Tuning a nanobody against a YgiT-type zinc finger protein

A lysine on one of the target's helices stood out at this site, since it faced both acidic and basic side chains of the starting nanobody. The target was a bacterial YgiT-type zinc finger domain-containing protein. All structures and shifts in binding described here came from computation, not experiment.

Target sequence: MLCDICGSEGVKVRQITRTYGKGKDLLVIENIPVITCTHCGESYLTAETLHRIQQIKTNRKNLAVERPVEVASFGS

Starting nanobody: QLQLVESGGGLVQAGGSMRLSCAASGTTSLYSTGWHRQAPGKQRELVAKIENGFTGLDDSVKGRFTISRDNTKNTVYLQMNSLKVEDTAVYYCAAEPDDDPFPLYWGQGTQVTVSS

Co-folded model of the target and the binder:
Amino acid sequence: MLCDICGSEGVKVRQITRTYGKGKDLLVIENIPVITCTHCGESYLTAETLHRIQQIKTNRKNLAVERPVEVASFGS
Amino acid sequence: QLQLVESGGGLVQAGGSMRLSCAASGTTSLYSTGWHRQAPGKQRELVAKIENGFTGLDDSVKGRFTISRDNTKNTVYLQMNSLKVEDTAVYYCAAEPDDDPFPLYWGQGTQVTVSS
Repeated sequence: MLCDICGSEGVKVRQITRTYGKGKDLLVIENIPVITCTHCGESYLTAETLHRIQQIKTNRKNLAVERPVEVASFGS
Repeated sequence: QLQLVESGGGLVQAGGSMRLSCAASGTTSLYSTGWHRQAPGKQRELVAKIENGFTGLDDSVKGRFTISRDNTKNTVYLQMNSLKVEDTAVYYCAAEPDDDPFPLYWGQGTQVTVSS
């Protein structure tokens, strides 16, 4: 796989979890693939990944499931 | 209120380079910022984005375009190298603020014309 940034061969893929929005609008997207180039060191998302994240954000009622989450405020 | 002001467009020869800038004002932290383009008769398409701190490039521009952000100026840049006639389009800056990501905010657009 070629790096989208520098064009060199050699990338590693890792999965991350990210939150989007806040409060009652909070969305958690798990297993987002992040590409890291072994040559230039850049970490990036592929175009497919960006498109999928946008699909989830705009159609969360069909693509996300609700589950309880514990929320702690740093100041309490 | 978030406002986006683009600059840097114009006429360039094929094979040339151009840098677009998008200054964000309104003191809002941004979740994502990036660039879309719309060629005549075509739909607006994503070009490059910084999404939650990660860069992403459309397949048609990877290896040629670079997106970067100057955090001290709240400005995002699109460096376009090895330009092709097919890159001719109106380029729009787009952003999602942290506290209200549902409406995507757009700049006015800047024309980029690549001549053969």

Numbering is sequential along each chain and follows no antibody scheme. That lysine, target K57, formed salt bridges with binder E51 and E96, with binder K49 nearby. Binder CDR2 lay across a hydrophobic surface around target L45 and L50. Each candidate was made from, and compared with, the parent sequence, meaning the best design up to that point. All mutations were in the binder.

The first candidate, E51K with T55K in CDR2, was predicted to bind more weakly. Binder E51 had rested on target L45 and L50 while pairing with K57, and binder T55 had shared a backbone hydrogen bond with target L45. No reliable pose emerged. Placing a positive charge opposite target K57 was a plausible cause, though the mutations were not separated.

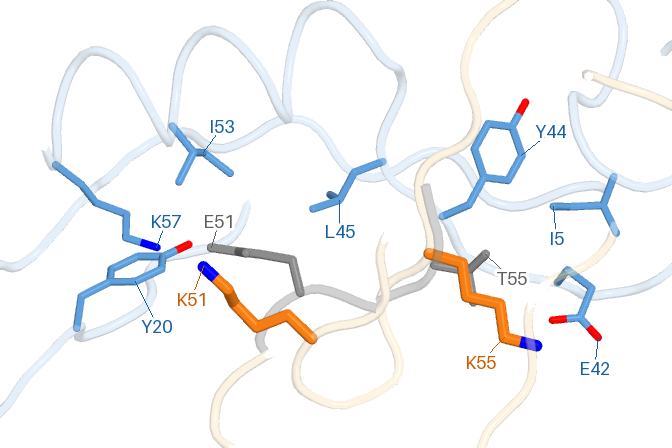
E51K and T55K laid onto the parent pose near target Y44, L45 and K57, with old side chains gray, new ones orange and target residues blue. Only one of the repeated predictions is pictured each time, with dashes for its possible hydrogen bonds; the text follows the consensus of the predictions, so the two can differ.

N52G in CDR2 and P97D in CDR3 left predicted affinity about the same, and neither was kept. Binder N52 had only grazed target R18 and T19, glycine still grazed R18, and position 97 had no lasting contact either way. Binder D99 gained a salt bridge to target K22 and binder P101 met target G21, perhaps offsetting the lost packing of binder F54 on target R18.

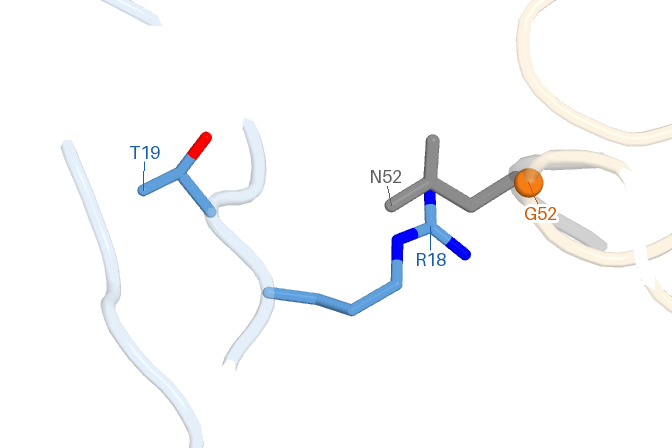
N52G beside target R18 and T19.

Combining F54Y and D58L in CDR2 was expected to hurt. Binder F54 had sat among target I16, R18, V34, S43 and L45, whereas binder D58 only brushed target A47. The candidate could not be placed with confidence. A hydroxyl may have suited that largely nonpolar patch poorly, but D58L could also have contributed.

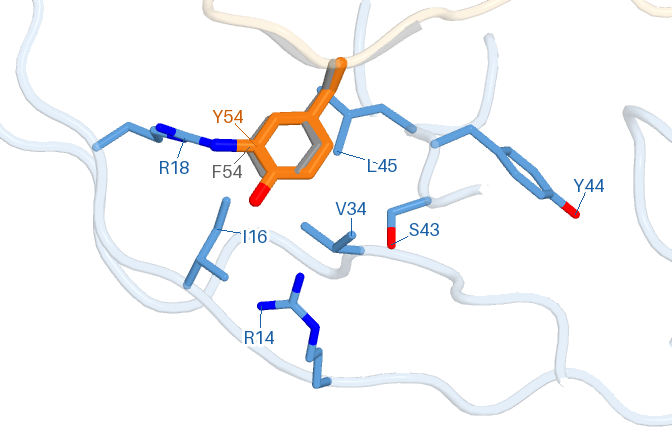
F54Y among target I16, R18, V34, S43 and L45.

With Y31W in CDR1 and K49Q in CDR2, the nanobody ranked lower. Binder Y31 had leaned on target Y20 and hydrogen-bonded to the T19 backbone, while binder K49 lay against target L50. Removing a positive charge near target K57 looked reasonable electrostatically, but without a dependable pose its effect could not be told from that of the bulkier ring.

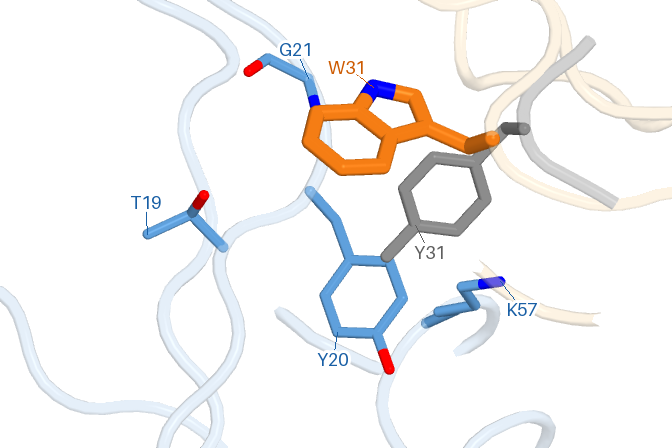
Y31W near target T19, Y20, G21 and K57.

The pair N52E and E96W was computed to be unfavorable. Binder N52 had been marginal at the interface, but E96 in CDR3 had formed a salt bridge to target K57, which tryptophan cannot do. That loss was a likely explanation, although the new pose was uncertain.

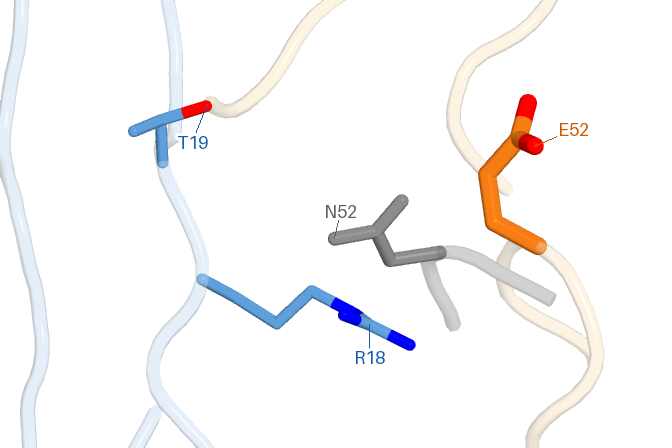
N52E laid onto the parent pose beside target R18 and T19.

Y31Q together with L57Y was predicted to bind far more tightly, and this became the parent sequence. Binder Q31 kept the tyrosine's contacts with target Y20 and the T19 backbone. In CDR2, binder Y57 settled against target I5, which leucine had only skimmed. Binder K49 also gained a hydrogen bond to target Q54, and binder E51 and P101 closed onto target Y20, suggesting a snugger overall fit.

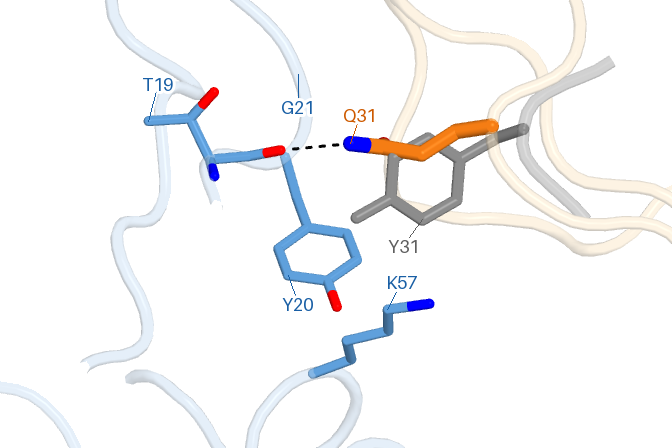
Y31Q near target T19, Y20, G21 and K57.

Predicted affinity was far lower with F54V and D58Y. Binder F54 had covered target I16, V34, S43 and L45, while binder D58 hardly reached target A47. No trustworthy pose resulted. Valine may have been too short for the patch, though the added tyrosine could have shared the blame.

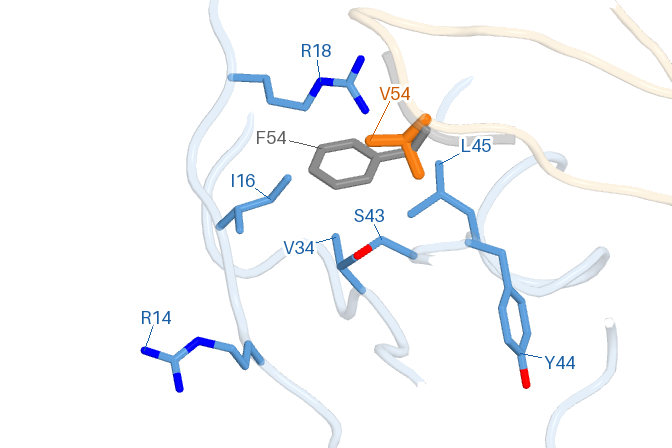
F54V among target I16, V34, S43 and L45.

F54P alone ranked far lower. Its pose was also unresolved, but this time the effect belonged to position 54. Proline removed the ring that had covered target V34 and L45, and it may have distorted the backbone next to the hydrogen bond between binder T55 and target L45.

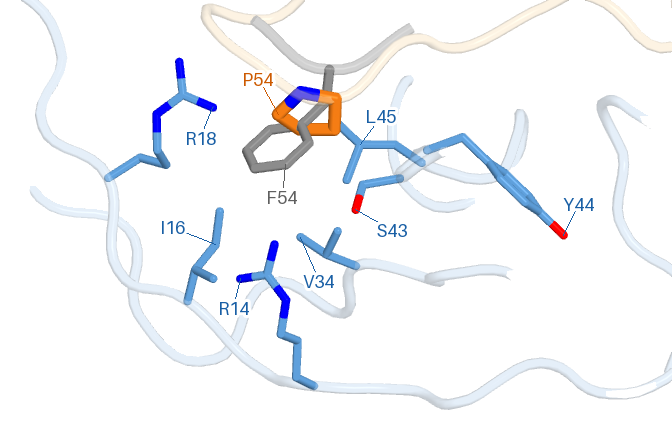
F54P with target I16, V34, S43 and L45.

N52Y plus D98E was computed to be roughly neutral, so the parent sequence stayed. Binder N52 by then lay against target R18 and hydrogen-bonded to Y20. Tyrosine touched both and bonded to the target T19 backbone instead, apparently an even trade. In CDR3, position 98 bonded to target G21 through its backbone with either acidic side chain.

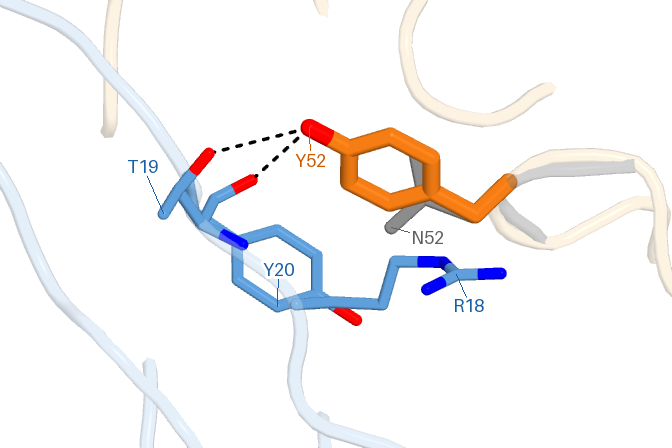
N52Y beside target R18, T19 and Y20.

A candidate carrying T55W and E96D was predicted to bind more weakly. Tryptophan retained the backbone bond to target L45 and reached E42, and binder N52 gained contacts along target R18 to Y20. However, binder Y57 came off target I5, and the shorter binder D96 kept its salt bridge to target K57 but no longer packed against it. Either loss might have outweighed the gains.

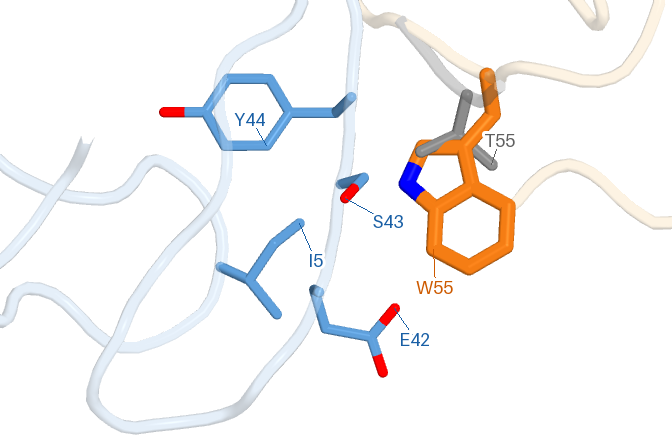
T55W near target I5, E42, S43 and Y44.

The single CDR2 mutation G56R was expected to hurt badly. Binder G56 had been in faint contact with target L45 and L50, and the arginine variant had no reliable pose. There was probably too little room for a long, charged side chain against those leucines.

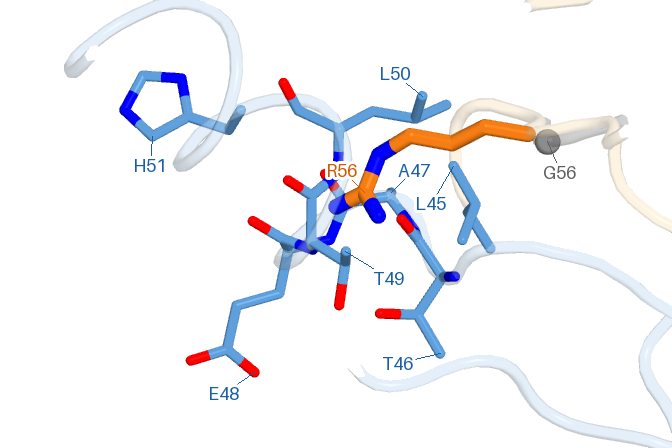
G56R laid onto the parent pose near target L45, T46, A47 and L50.

T55I by itself raised predicted affinity and was carried forward. Isoleucine preserved the backbone bond to target L45 and added packing against Y44. Binder N52 also gained hydrogen bonds with target R18 and T19 and contact with Y20. Isoleucine branches like threonine but is nonpolar, so it plausibly kept the backbone shape while offering the aromatic ring a better partner.

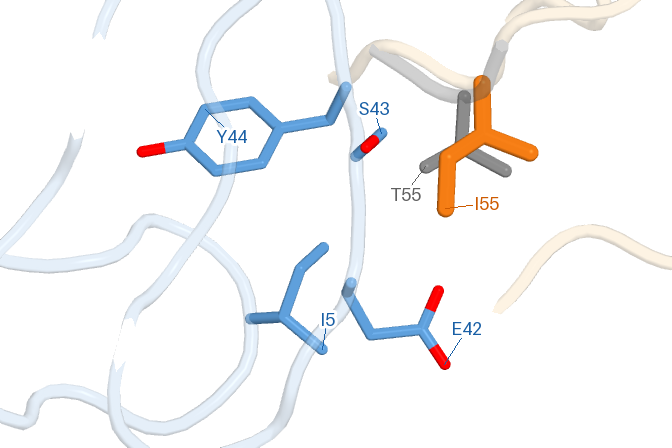
T55I near target I5, E42, S43 and Y44.

F54L and L104T together ranked higher, and both entered the parent sequence. Binder L54 held on to target V34 and L45 but gave up the phenylalanine's contacts with target I16, R18 and S43. In CDR3, binder T104 just reached target Q54, where leucine had made no steady contact. These contacts did not explain the gain, and neither mutation could be credited alone.

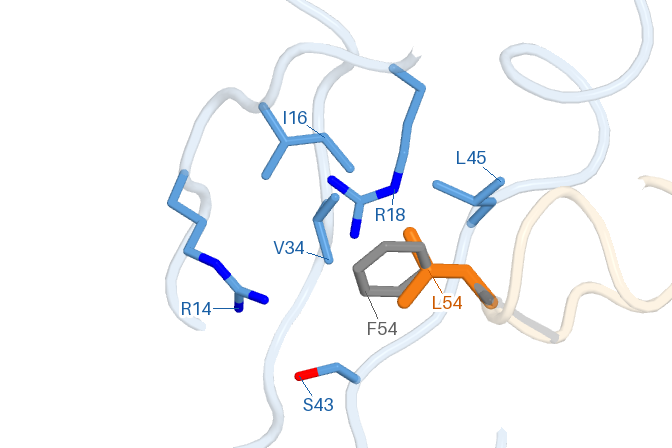
F54L among target I16, R18, V34, S43 and L45.

G56A with E96D was computed to be strongly unfavorable. The new methyl group pressed on target L45 and L50, and binder L54 picked up target S43, but binder K49 lost its hydrogen bond to target Q54. Binder D96 again kept the salt bridge to target K57 without the packing. Even alanine may have wedged the surfaces apart, although E96D could account for some of the drop.

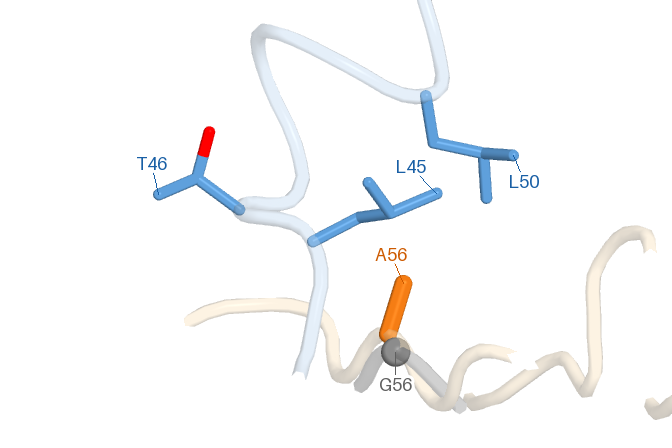
G56A beside target L45, T46 and L50.

The reversion Q31Y was predicted to bind far more weakly. Both residues lay against target Y20, but glutamine had by then been bonding to the target backbone at G21, whereas tyrosine bonded at T19. This isolated position 31 and supported a role for glutamine in the earlier gain. Its slimmer, flexible side chain may have fitted better beside target Y20.

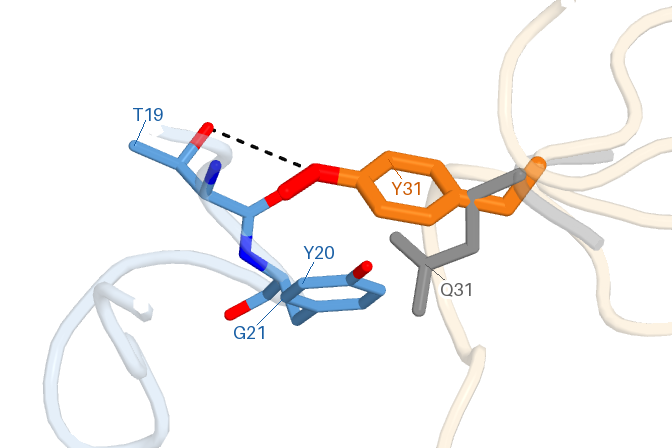
Q31Y beside target T19, Y20 and G21.

Pairing K49S with D100E gave a much lower predicted affinity. Serine still touched target L50 and removed the like charge near K57, but lost the bond to Q54. In CDR3, binder D100 had nestled against target K22 and D25 and bonded to the K24 backbone, while glutamate merely grazed target G21. Binder E51 and N52 also lost interactions with target Y20, so the disruption appeared to spread beyond the mutated positions.

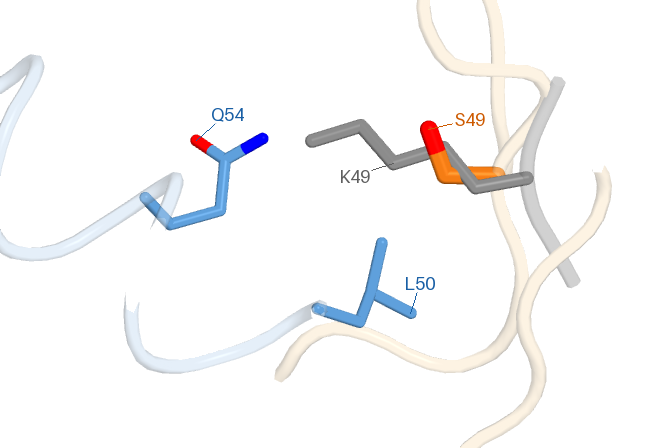
K49S near target L50 and Q54.

I55Y combined with F102I ranked far lower. Binder Y55 kept the backbone bond to target L45 but lost the isoleucine's packing on target I5 and Y44. In CDR3, binder F102 had spanned target Y20, G21, D25 and L27, and its replacement made no lasting contact. Either loss of buried surface could have mattered.

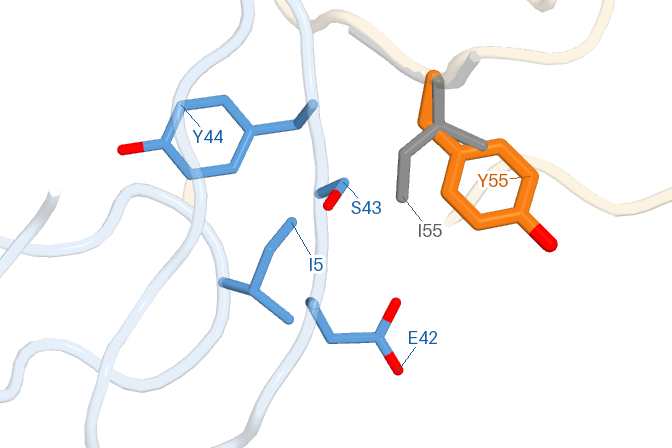
I55Y near target I5, E42, S43 and Y44.

The best design overall carried Y31Q, F54L, T55I, L57Y and L104T. It ranked far higher than the start, and its interface was modelled with confidence.

Final nanobody: QLQLVESGGGLVQAGGSMRLSCAASGTTSLQSTGWHRQAPGKQRELVAKIENGLIGYDDSVKGRFTISRDNTKNTVYLQMNSLKVEDTAVYYCAAEPDDDPFPTYWGQGTQVTVSS

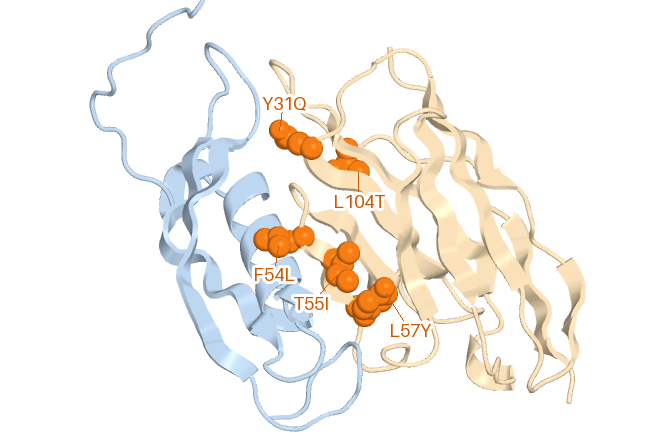
The whole final complex, with the target pale blue, the binder pale orange and side chains that differ from the start as orange spheres.

For this target, the predictions favored a hydrophobic CDR2 built around the backbone bond to target L45. That meant leucine or phenylalanine at binder position 54, isoleucine at 55 against target I5 and Y44, glycine at 56 and tyrosine at 57. Around target Y20 they favored glutamine at binder position 31, with binder D100 and F102 covering the adjoining loop. Along the helix, the favored design kept binder E51 and E96 paired with target K57 and binder K49 reaching target Q54. Binder position 52 appeared more tolerant.

The clearest things to avoid, each predicted to hurt on its own, were tyrosine at binder position 31, proline at 54 and arginine at 56. Paired mutations argued less firmly against aromatic side chains at 55, alanine at 56, charge reversal at 51, a longer acid at 100, and shorter side chains at 49, 96 or 102.